# Nanobody contacts along a strand of a YtkA-like domain

An aspartate, flanked by two leucines on a β-strand, marked the binding site on the target, a YtkA-like domain-containing protein from Gemmatimonadota. The binder was a 113-residue nanobody. All structures and binding effects reported here were computed, and none was measured.

Target sequence: MNPHGRMATLLLLSTLFAGGCRGEMETGDPGLILDLAISPTPPAVGQARLIISLEDSAGAPVDGAEILVEGNMSHAGMAPVVDTALAEGPGRYGIADFRFTMAGDWVLTLRATLPDGRWVQAGKATNVVGDMGGGR

Starting nanobody: DVQLQASGGGSVQAGGSLRLSCVASQNLSSDTDVGWYRQVPGSQRERVALISSLKIYYAGSVEGRFTISRDNAKNSIYLQMNNLKPEDSAVYYCRAKKYDTYWGQGTQVTVSS

This is the structural model for those sequences.
């Protein structure tokens, strides 16, 4: 069982941010920029570290966001993996133990929400390799 | 500690082109975000273009006219600016960001009508 999320909530969130029936995804406030680094690169089945930054249109760090990360495989039928990032410094957030549950092609969707109601969403495709170095 | 040296600004007639260059004093890893920002006196600095790990971003006012690129072998970041307009006149700053943020000193672009 994935301890990090609820499948029903993730499906609803993904549907809301996928831009409805036309497939166009709403990205939120164009003045906010999310960025994501994943370690290791490429990630493998098991633990990965996500490093996330949020900044405004002037390039200044933006603190105080709630950042939700949802990982889905590109195929139907997988339960999504959900986690919330922790603040790690000015405009920096992280997930130390994001778990990729299967090898294959994944899309990570990040949604940052600020207390004042501003938000931004971004996605990153990544391939997750099987058989992590060092085995099980 | 990274130093960024921006160059390539100057004066040009509307409809012209310029290419800005920014050289870093140290190697930039491929996952370092690189970008160009601009500022006119009395206004907030604004993002013009950014290469991030997620995508390449452009301000709406420059999309289709400007192209950001990088050459990691030369520790260089470029901004090709085509079909320039008077409203593009500003000081342009390059930026590199991974854990820390580094700014260049800026290069002036002046577009006359």
């Amino acid at each position: 069982m994935n301890p990090h999320g609820r499948m029903a909530t993730l499906l609803l969130l993904s549907t809301l941010f996928a831009g409805g029936c036309r497939g166009e995804m709403e990205t939120g406030d164009p003045g906010l920029i999310l960025d994501l680094a994943i370690s290791p690169t490429p990630p493998a089945v098991g633990q990965a570290r996500l490093i996330i930054s949020l900044e405004d249109s002037a390039g200044a760090p933006v603190d105080g966001a709630e950042i939700l990360v949802e990982g889905n495989m590109s195929h139907a039928g997988m339960a999504p993996v959900v986690d919330t990032a922790l603040a790690e410094g000015p405009g920096r957030y992280g997930i130390a133990d994001f778990r990729f549950t299967m090898a294959g092609d994944w899309v990570l969707t990040l949604r940052a929400t600020l207390p004042d109601g501003r938000w931004v969403q971004a996605g990153k495709a990544t391939n997750v390799v099987g058989d992590m170095g060092g085995g099980r | 500690d990274v130093q960024l040296q921006a160059s390539g600004g100057g004066s040009v007639q509307a409809g012209g082109s310029l290419r800005l260059s920014c050289v870093a004093s140290q190697n930039l890893s491929s996952d370092t975000d690189v970008g160009w920002y601009r500022q006119v006196p009395g206004s907030q600095r604004e993002r013009v273009a950014l290469i991030s790990s997620l995508k390449i971003y452009y301000a709406g006012s420059v999309e289709g006219r400007f192209t950001i690129s990088r050459d990691n072998a030369k520790n260089s970041i470029y901004l090709q600016m085509n079909n320039l307009k008077p409203e593009d006149s500003a000081v342009y700053y390059c930026r590199a960001k991974k854990y820390d943020t580094y700014w260049g000193q800026g290069t002036q672009v002046t577009v006359s009508s």

Both chains are numbered sequentially, without an antibody numbering scheme. The aspartate, target Asp35, lay in the strand running from Ile33 to Ala37, alongside the nanobody's CDR2. CDR3 reached target Glu55 and Arg92, while the framework rested against the target loop from Asp56 to Gly59. At each step, changes were made to the best design so far, the incumbent, and judged against it.

## The surroundings of target Asp35

Step 1 combined D33Q in CDR1 with S53N in CDR2, and predicted affinity rose. Binder Asp33 had placed a negative charge close to target Asp35, whereas the neutral glutamine hydrogen-bonded to it. Binder Asn53 kept the serine's bonds to target Asp35 and Lys124, and packed against Leu36 instead of bonding to its backbone. Relief of charge repulsion was a plausible cause, although neither change was tested alone. Both were carried forward.

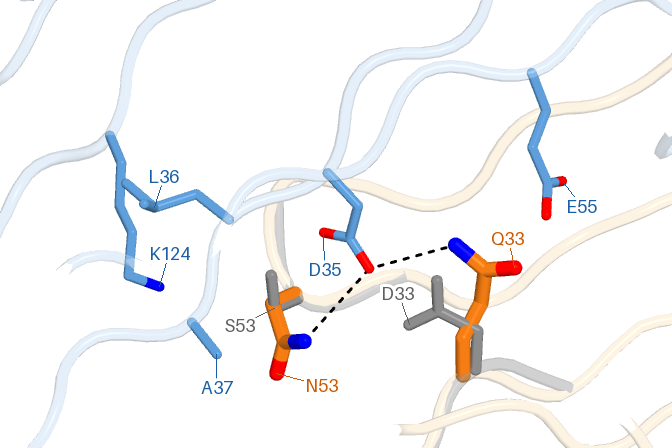
S53N and D33Q near target Asp35, Leu36 and Lys124, with old side chains in gray, new ones in orange and target residues in blue. The close-ups each come from a single predicted structure, whose polar contacts are dashed; some don't hold up in repeat predictions, and the text doesn't count them.

Step 2 introduced L50P and L54R in CDR2 and was computed to be strongly unfavorable. No reliable pose emerged. Binder Leu50 had only grazed target Ile33, but Leu54 had packed against Leu34, Asp35, Leu36, Ala122 and Lys124. A long, charged arginine may have suited that partly nonpolar patch poorly, and proline, which cannot donate a backbone hydrogen bond, may have distorted the binder.

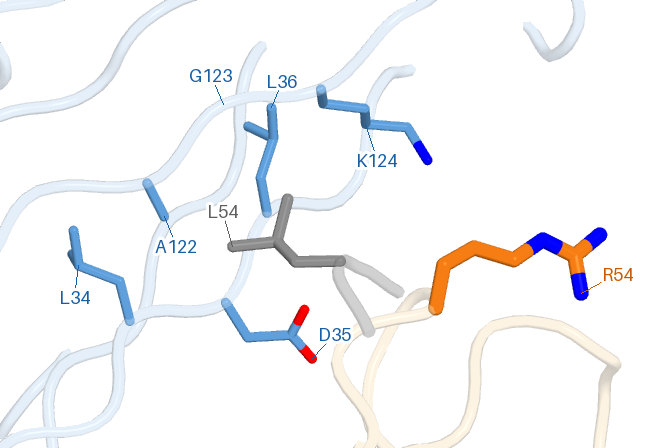
L54R, laid onto the incumbent's pose, beside target Leu34, Asp35, Ala122 and Lys124.

In step 3, S30E, Q33R and V34I in CDR1 accompanied the CDR2 reversion N53S, and predicted affinity fell sharply. Binder Arg33 formed salt bridges with target Asp35 and Glu55, but binder Lys97 lost its own bridge to Glu55, and the restored serine lacked the backbone bond to target Lys124. Binder positions 30 and 34 made no lasting contact. The arginine may have competed with Lys97, so its new charge pairs were not necessarily a net gain.

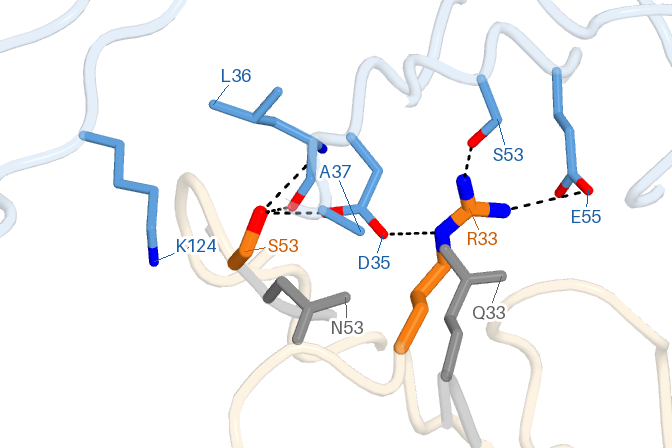
N53S and Q33R with target Asp35, Leu36, Glu55 and Lys124.

## CDR2 between target Ile33 and Lys124

Step 4, with L54Y and Y57R in CDR2, was far inferior by the score. Binder Tyr54 touched target Glu24 and Lys124 and bonded to the Leu34 backbone, but gave up most of the leucine's packing and its backbone bond to Asp35. Binder Arg57 still lay against target Ile33, trading the tyrosine's bond to the Leu34 backbone for a salt bridge with Glu26. The new peripheral contacts apparently did not repay the losses along the strand.

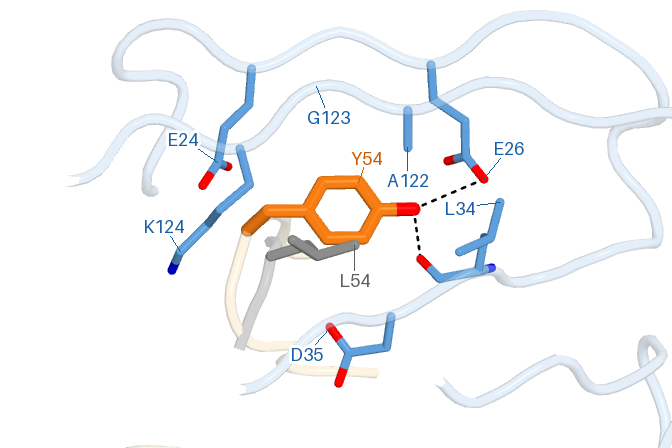
L54Y among target Glu24, Leu34, Asp35 and Lys124.

Step 5 paired L54F with the same Y57R, and predicted affinity fell. Binder Phe54 retained the leucine's packing and added target Gly123, but also lacked the backbone bond to Asp35. Binder Arg57 again paired with target Glu26. Because this variant differed from that of step 4 only at position 54, the smaller loss suggested that the patch tolerated a plain ring better than a hydroxylated one.

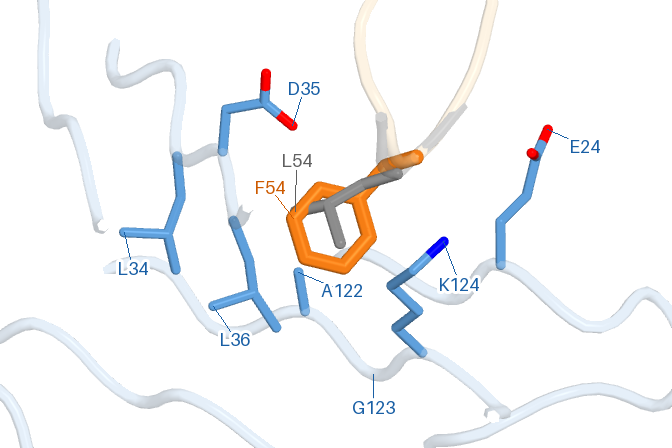
L54F against target Leu34, Asp35, Leu36 and Ala122 to Lys124.

## Contacts across the three binder loops

Step 6 made Q33Y in CDR1, S52Q and Y57N in CDR2, and K97E in CDR3, a set computed to be highly unfavorable. The complex could not be modelled with confidence. In the incumbent, binder Gln33 and Ser52 had contacted target Asp35, Tyr57 had covered Ile33, and Lys97 had paired with Glu55. Reversing that lysine's charge probably introduced repulsion, and larger residues may have crowded Asp35, but these effects could not be separated.

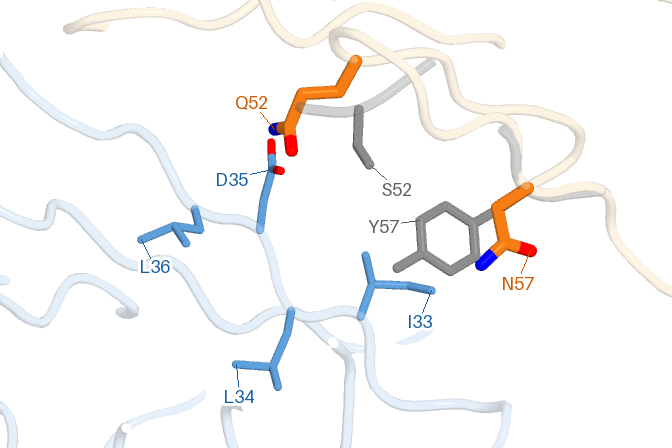
Y57N and S52Q, laid onto the incumbent's pose, along target Ile33 to Leu36.

Step 7 joined L54Y and Y57A in CDR2 to R95H and Y99G in CDR3, and predicted affinity fell steeply. This variant had no dependable pose. Beyond replacing binder Leu54, it removed the rings that had packed against target Ile33 and Ile51, and put a mostly neutral histidine where arginine had paired with target Glu55. Several anchors were probably weakened at once.

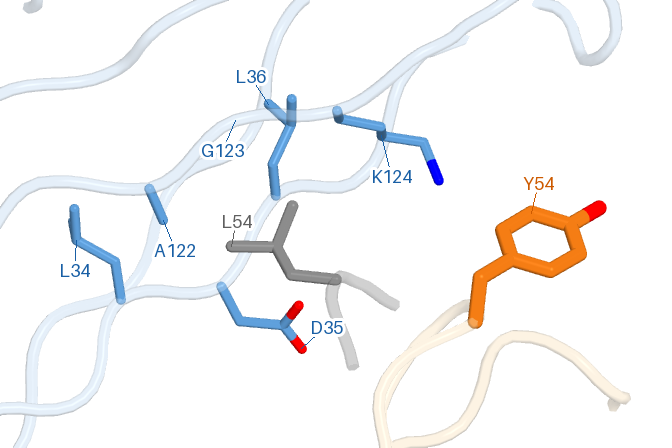
L54Y, laid onto the incumbent's pose, near target Leu34, Leu36, Ala122 and Lys124.

Step 8 comprised S30V and Q33N in CDR1, Y57H in CDR2 and T101V in CDR3, and predicted affinity was essentially unchanged. Binder Asn33 kept the hydrogen bond to target Asp35, suggesting that either amide could serve. Binder His57 still packed against target Ile33 without the bond to the Leu34 backbone, and neither valine made a stable contact. The incumbent was retained.

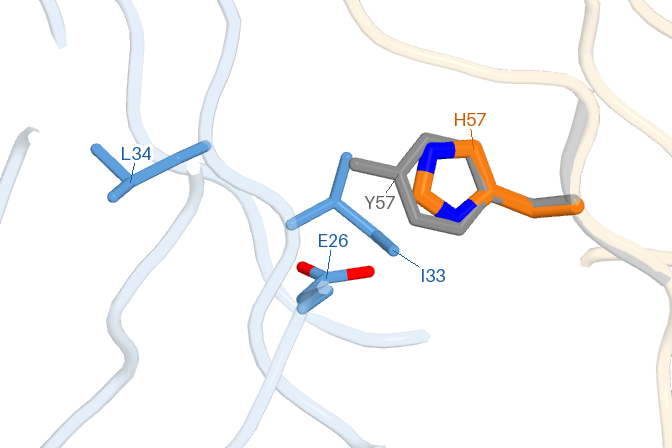
Y57H beside target Glu26, Ile33 and Leu34.

Step 9, N53Y in CDR2 with R95K in CDR3, was inferior by the score. Binder Tyr53 kept both backbone bonds and reached target Ile38 and Thr126, but lost the asparagine's side-chain bond to Asp35. Binder Lys95 preserved the salt bridge with target Glu55. The loss therefore pointed tentatively to position 53, where a compact polar residue may have fitted better than a ring.

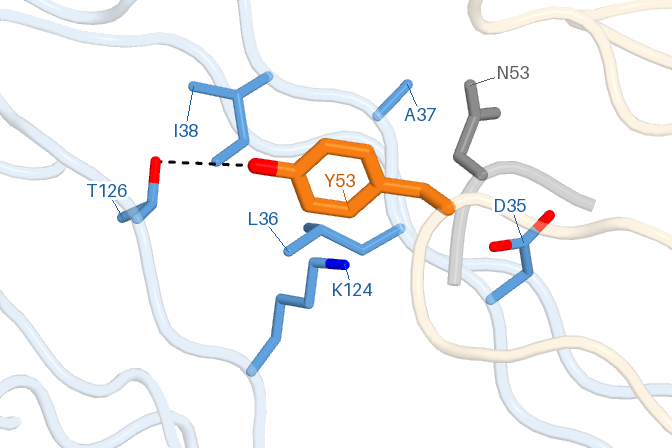
N53Y with target Asp35, Leu36, Ile38, Lys124 and Thr126.

## CDR2 and the target strand's backbone

Step 10 brought S29T in CDR1 together with L54T in CDR2, and was computed to be favorable. Binder Thr54 packed less widely than leucine, against target Asp35 and Ala122, but kept the backbone bond to Asp35 and added a hydrogen bond to the Leu34 backbone. Binder Asn53 and Tyr57 lost their bonds to target Lys124 and Leu34, respectively. Since binder position 29 made no persistent contact, a small hydroxyl-bearing residue at the strand was the likelier, though unproven, cause. This variant became the incumbent.

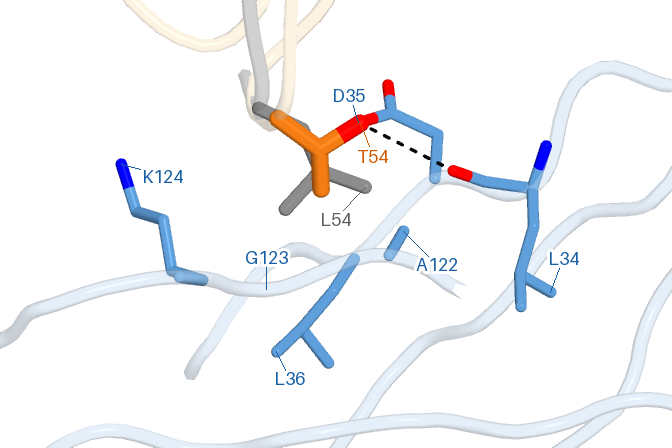
L54T against target Leu34, Asp35 and Ala122.

With N53I and Y57M in CDR2, step 11 proved far inferior by the score. No trustworthy pose was obtained. Isoleucine could not reproduce binder Asn53's side-chain bond to target Asp35, and flexible methionine replaced the ring resting on target Ile33. Either change might have unsettled the loop.

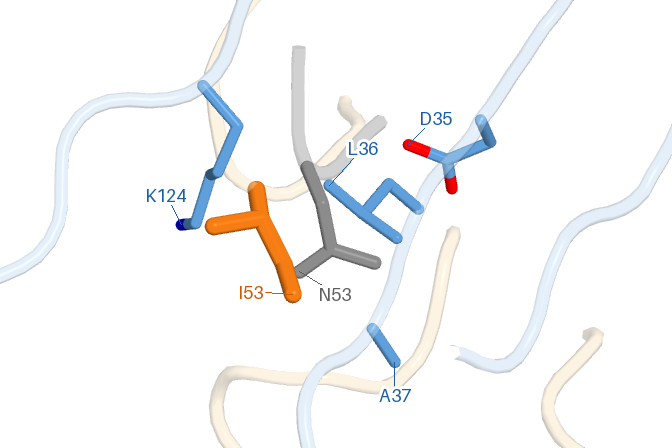
N53I, laid onto the incumbent's pose, near target Asp35, Leu36 and Lys124.

Step 12 applied N53A and Y57W in CDR2 with R95K and Y99I in CDR3, and predicted affinity fell markedly. Binder Ala53 held only the backbone bond to target Asp35, losing the side-chain bond and packing. Binder Trp57 and Lys95 maintained contact with target Ile33 and Glu55, while binder Ile99 touched Arg92 in place of Ile51. Thinner packing at target Leu36 and Ile51 may have outweighed a new salt bridge from binder Lys55 to target Glu26.

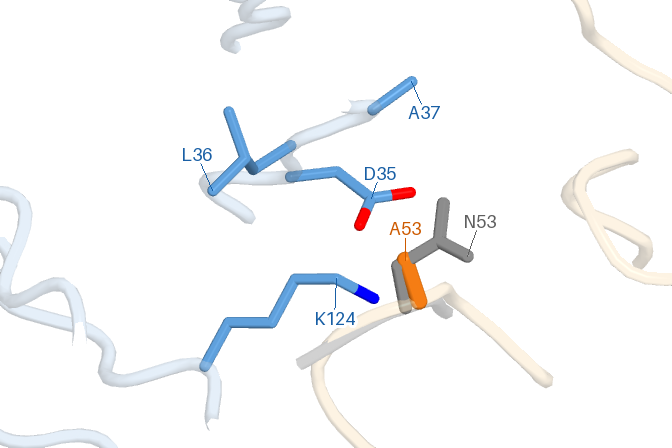
N53A facing target Asp35, Leu36 and Lys124.

## CDR2 position 52 and the CDR3 contacts

Step 13 combined S30E and V34I in CDR1, S52G in CDR2 and R95K in CDR3, and predicted affinity rose. Binder Glu30 and Ile34 had no regular target contact, Gly52 only brushed target Asp35 where serine had packed, and Lys95 kept the bridge to Glu55. Elsewhere, binder Tyr99 gained a backbone bond and Asp100 a salt bridge to target Arg92, and binder Lys55 packed against Ile33, although Asn53 lost its side-chain bond to Asp35. The altered residues' own contacts did not explain the gain, which may have reflected a shift in fit. All four changes were kept, three of them having appeared earlier in unfavorable combinations.

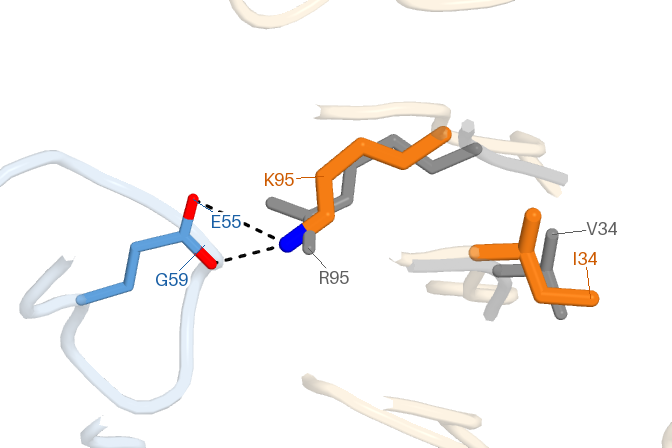
R95K and V34I, shown with target Glu55 and Gly59.

Step 14 tested the CDR2 reversion T54L with Y99G in CDR3 and was computed to be unfavorable. Leucine regained its broad packing but lost the threonine's side-chain bonds to target Asp35 and the Leu34 backbone. Binder Gly99 left target Ile51 and scarcely reached Arg92, while binder Leu50 and Lys55 came away from Ile33. The result was consistent with roles for both threonine and tyrosine, without isolating either.

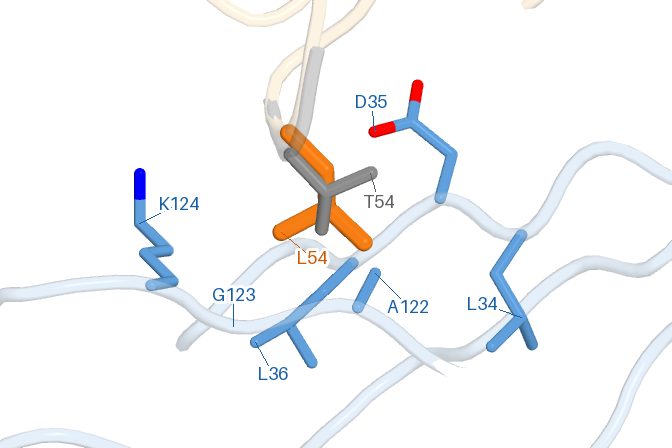
T54L beside target Leu34, Asp35, Leu36, Ala122 and Lys124.

In step 15, G52H in CDR2 and Y99K in CDR3 made predicted affinity fall substantially. The variant could not be placed reliably on the target. Histidine may have crowded target Asp35, while lysine replaced the ring on target Ile51 with a positive charge near Arg92.

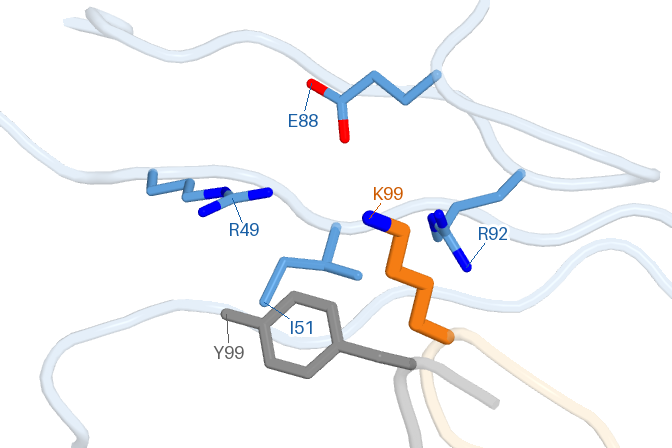
Y99K, laid onto the incumbent's pose, near target Arg49, Ile51 and Arg92.

## The interface as a whole

The design from step 13 was the best overall, carrying S29T, S30E, D33Q, V34I, S52G, S53N, L54T and R95K. It was far superior to the starting nanobody by the score, and its interface was predicted with confidence.

Final nanobody: DVQLQASGGGSVQAGGSLRLSCVASQNLTEDTQIGWYRQVPGSQRERVALIGNTKIYYAGSVEGRFTISRDNAKNSIYLQMNNLKPEDSAVYYCKAKKYDTYWGQGTQVTVSS

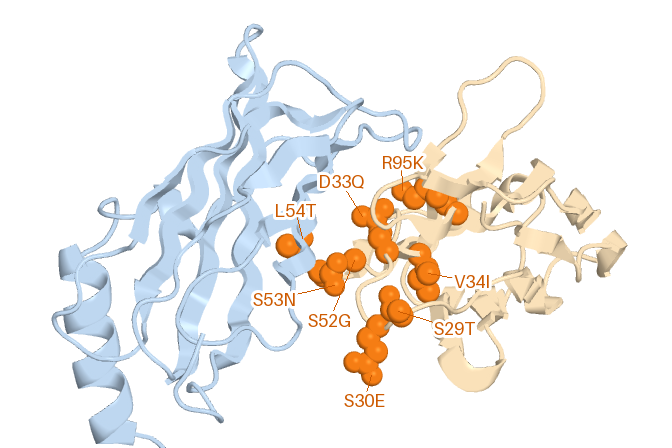
The final complex, with the target in pale blue, the binder in pale orange and side chains that differ from the start as orange spheres.

For this target, the predictions favored compact residues around Asp35: a neutral amide at binder position 33, glycine or serine at 52, asparagine at 53 and threonine at 54, with the last two hydrogen-bonding along the strand. They also favored positive residues at binder positions 95 and 97 opposite target Glu55, Tyr99 against target Ile51, and Asp100 paired with target Arg92. Binder Leu50 and Lys55 covered target Ile33, while framework residues Tyr37, Gln44, Arg45, Arg47 and Trp103 held the loop from Asp56 to Gly59 and were never varied.

Because changes always came in groups, these preferences remained inferences. The predictions argued for avoiding charged or bulky residues at binder positions 33 and 54, bulk at 52, nonpolar or aromatic residues at 53, proline at 50, an acid at 97, and the loss of a ring at 57 or 99.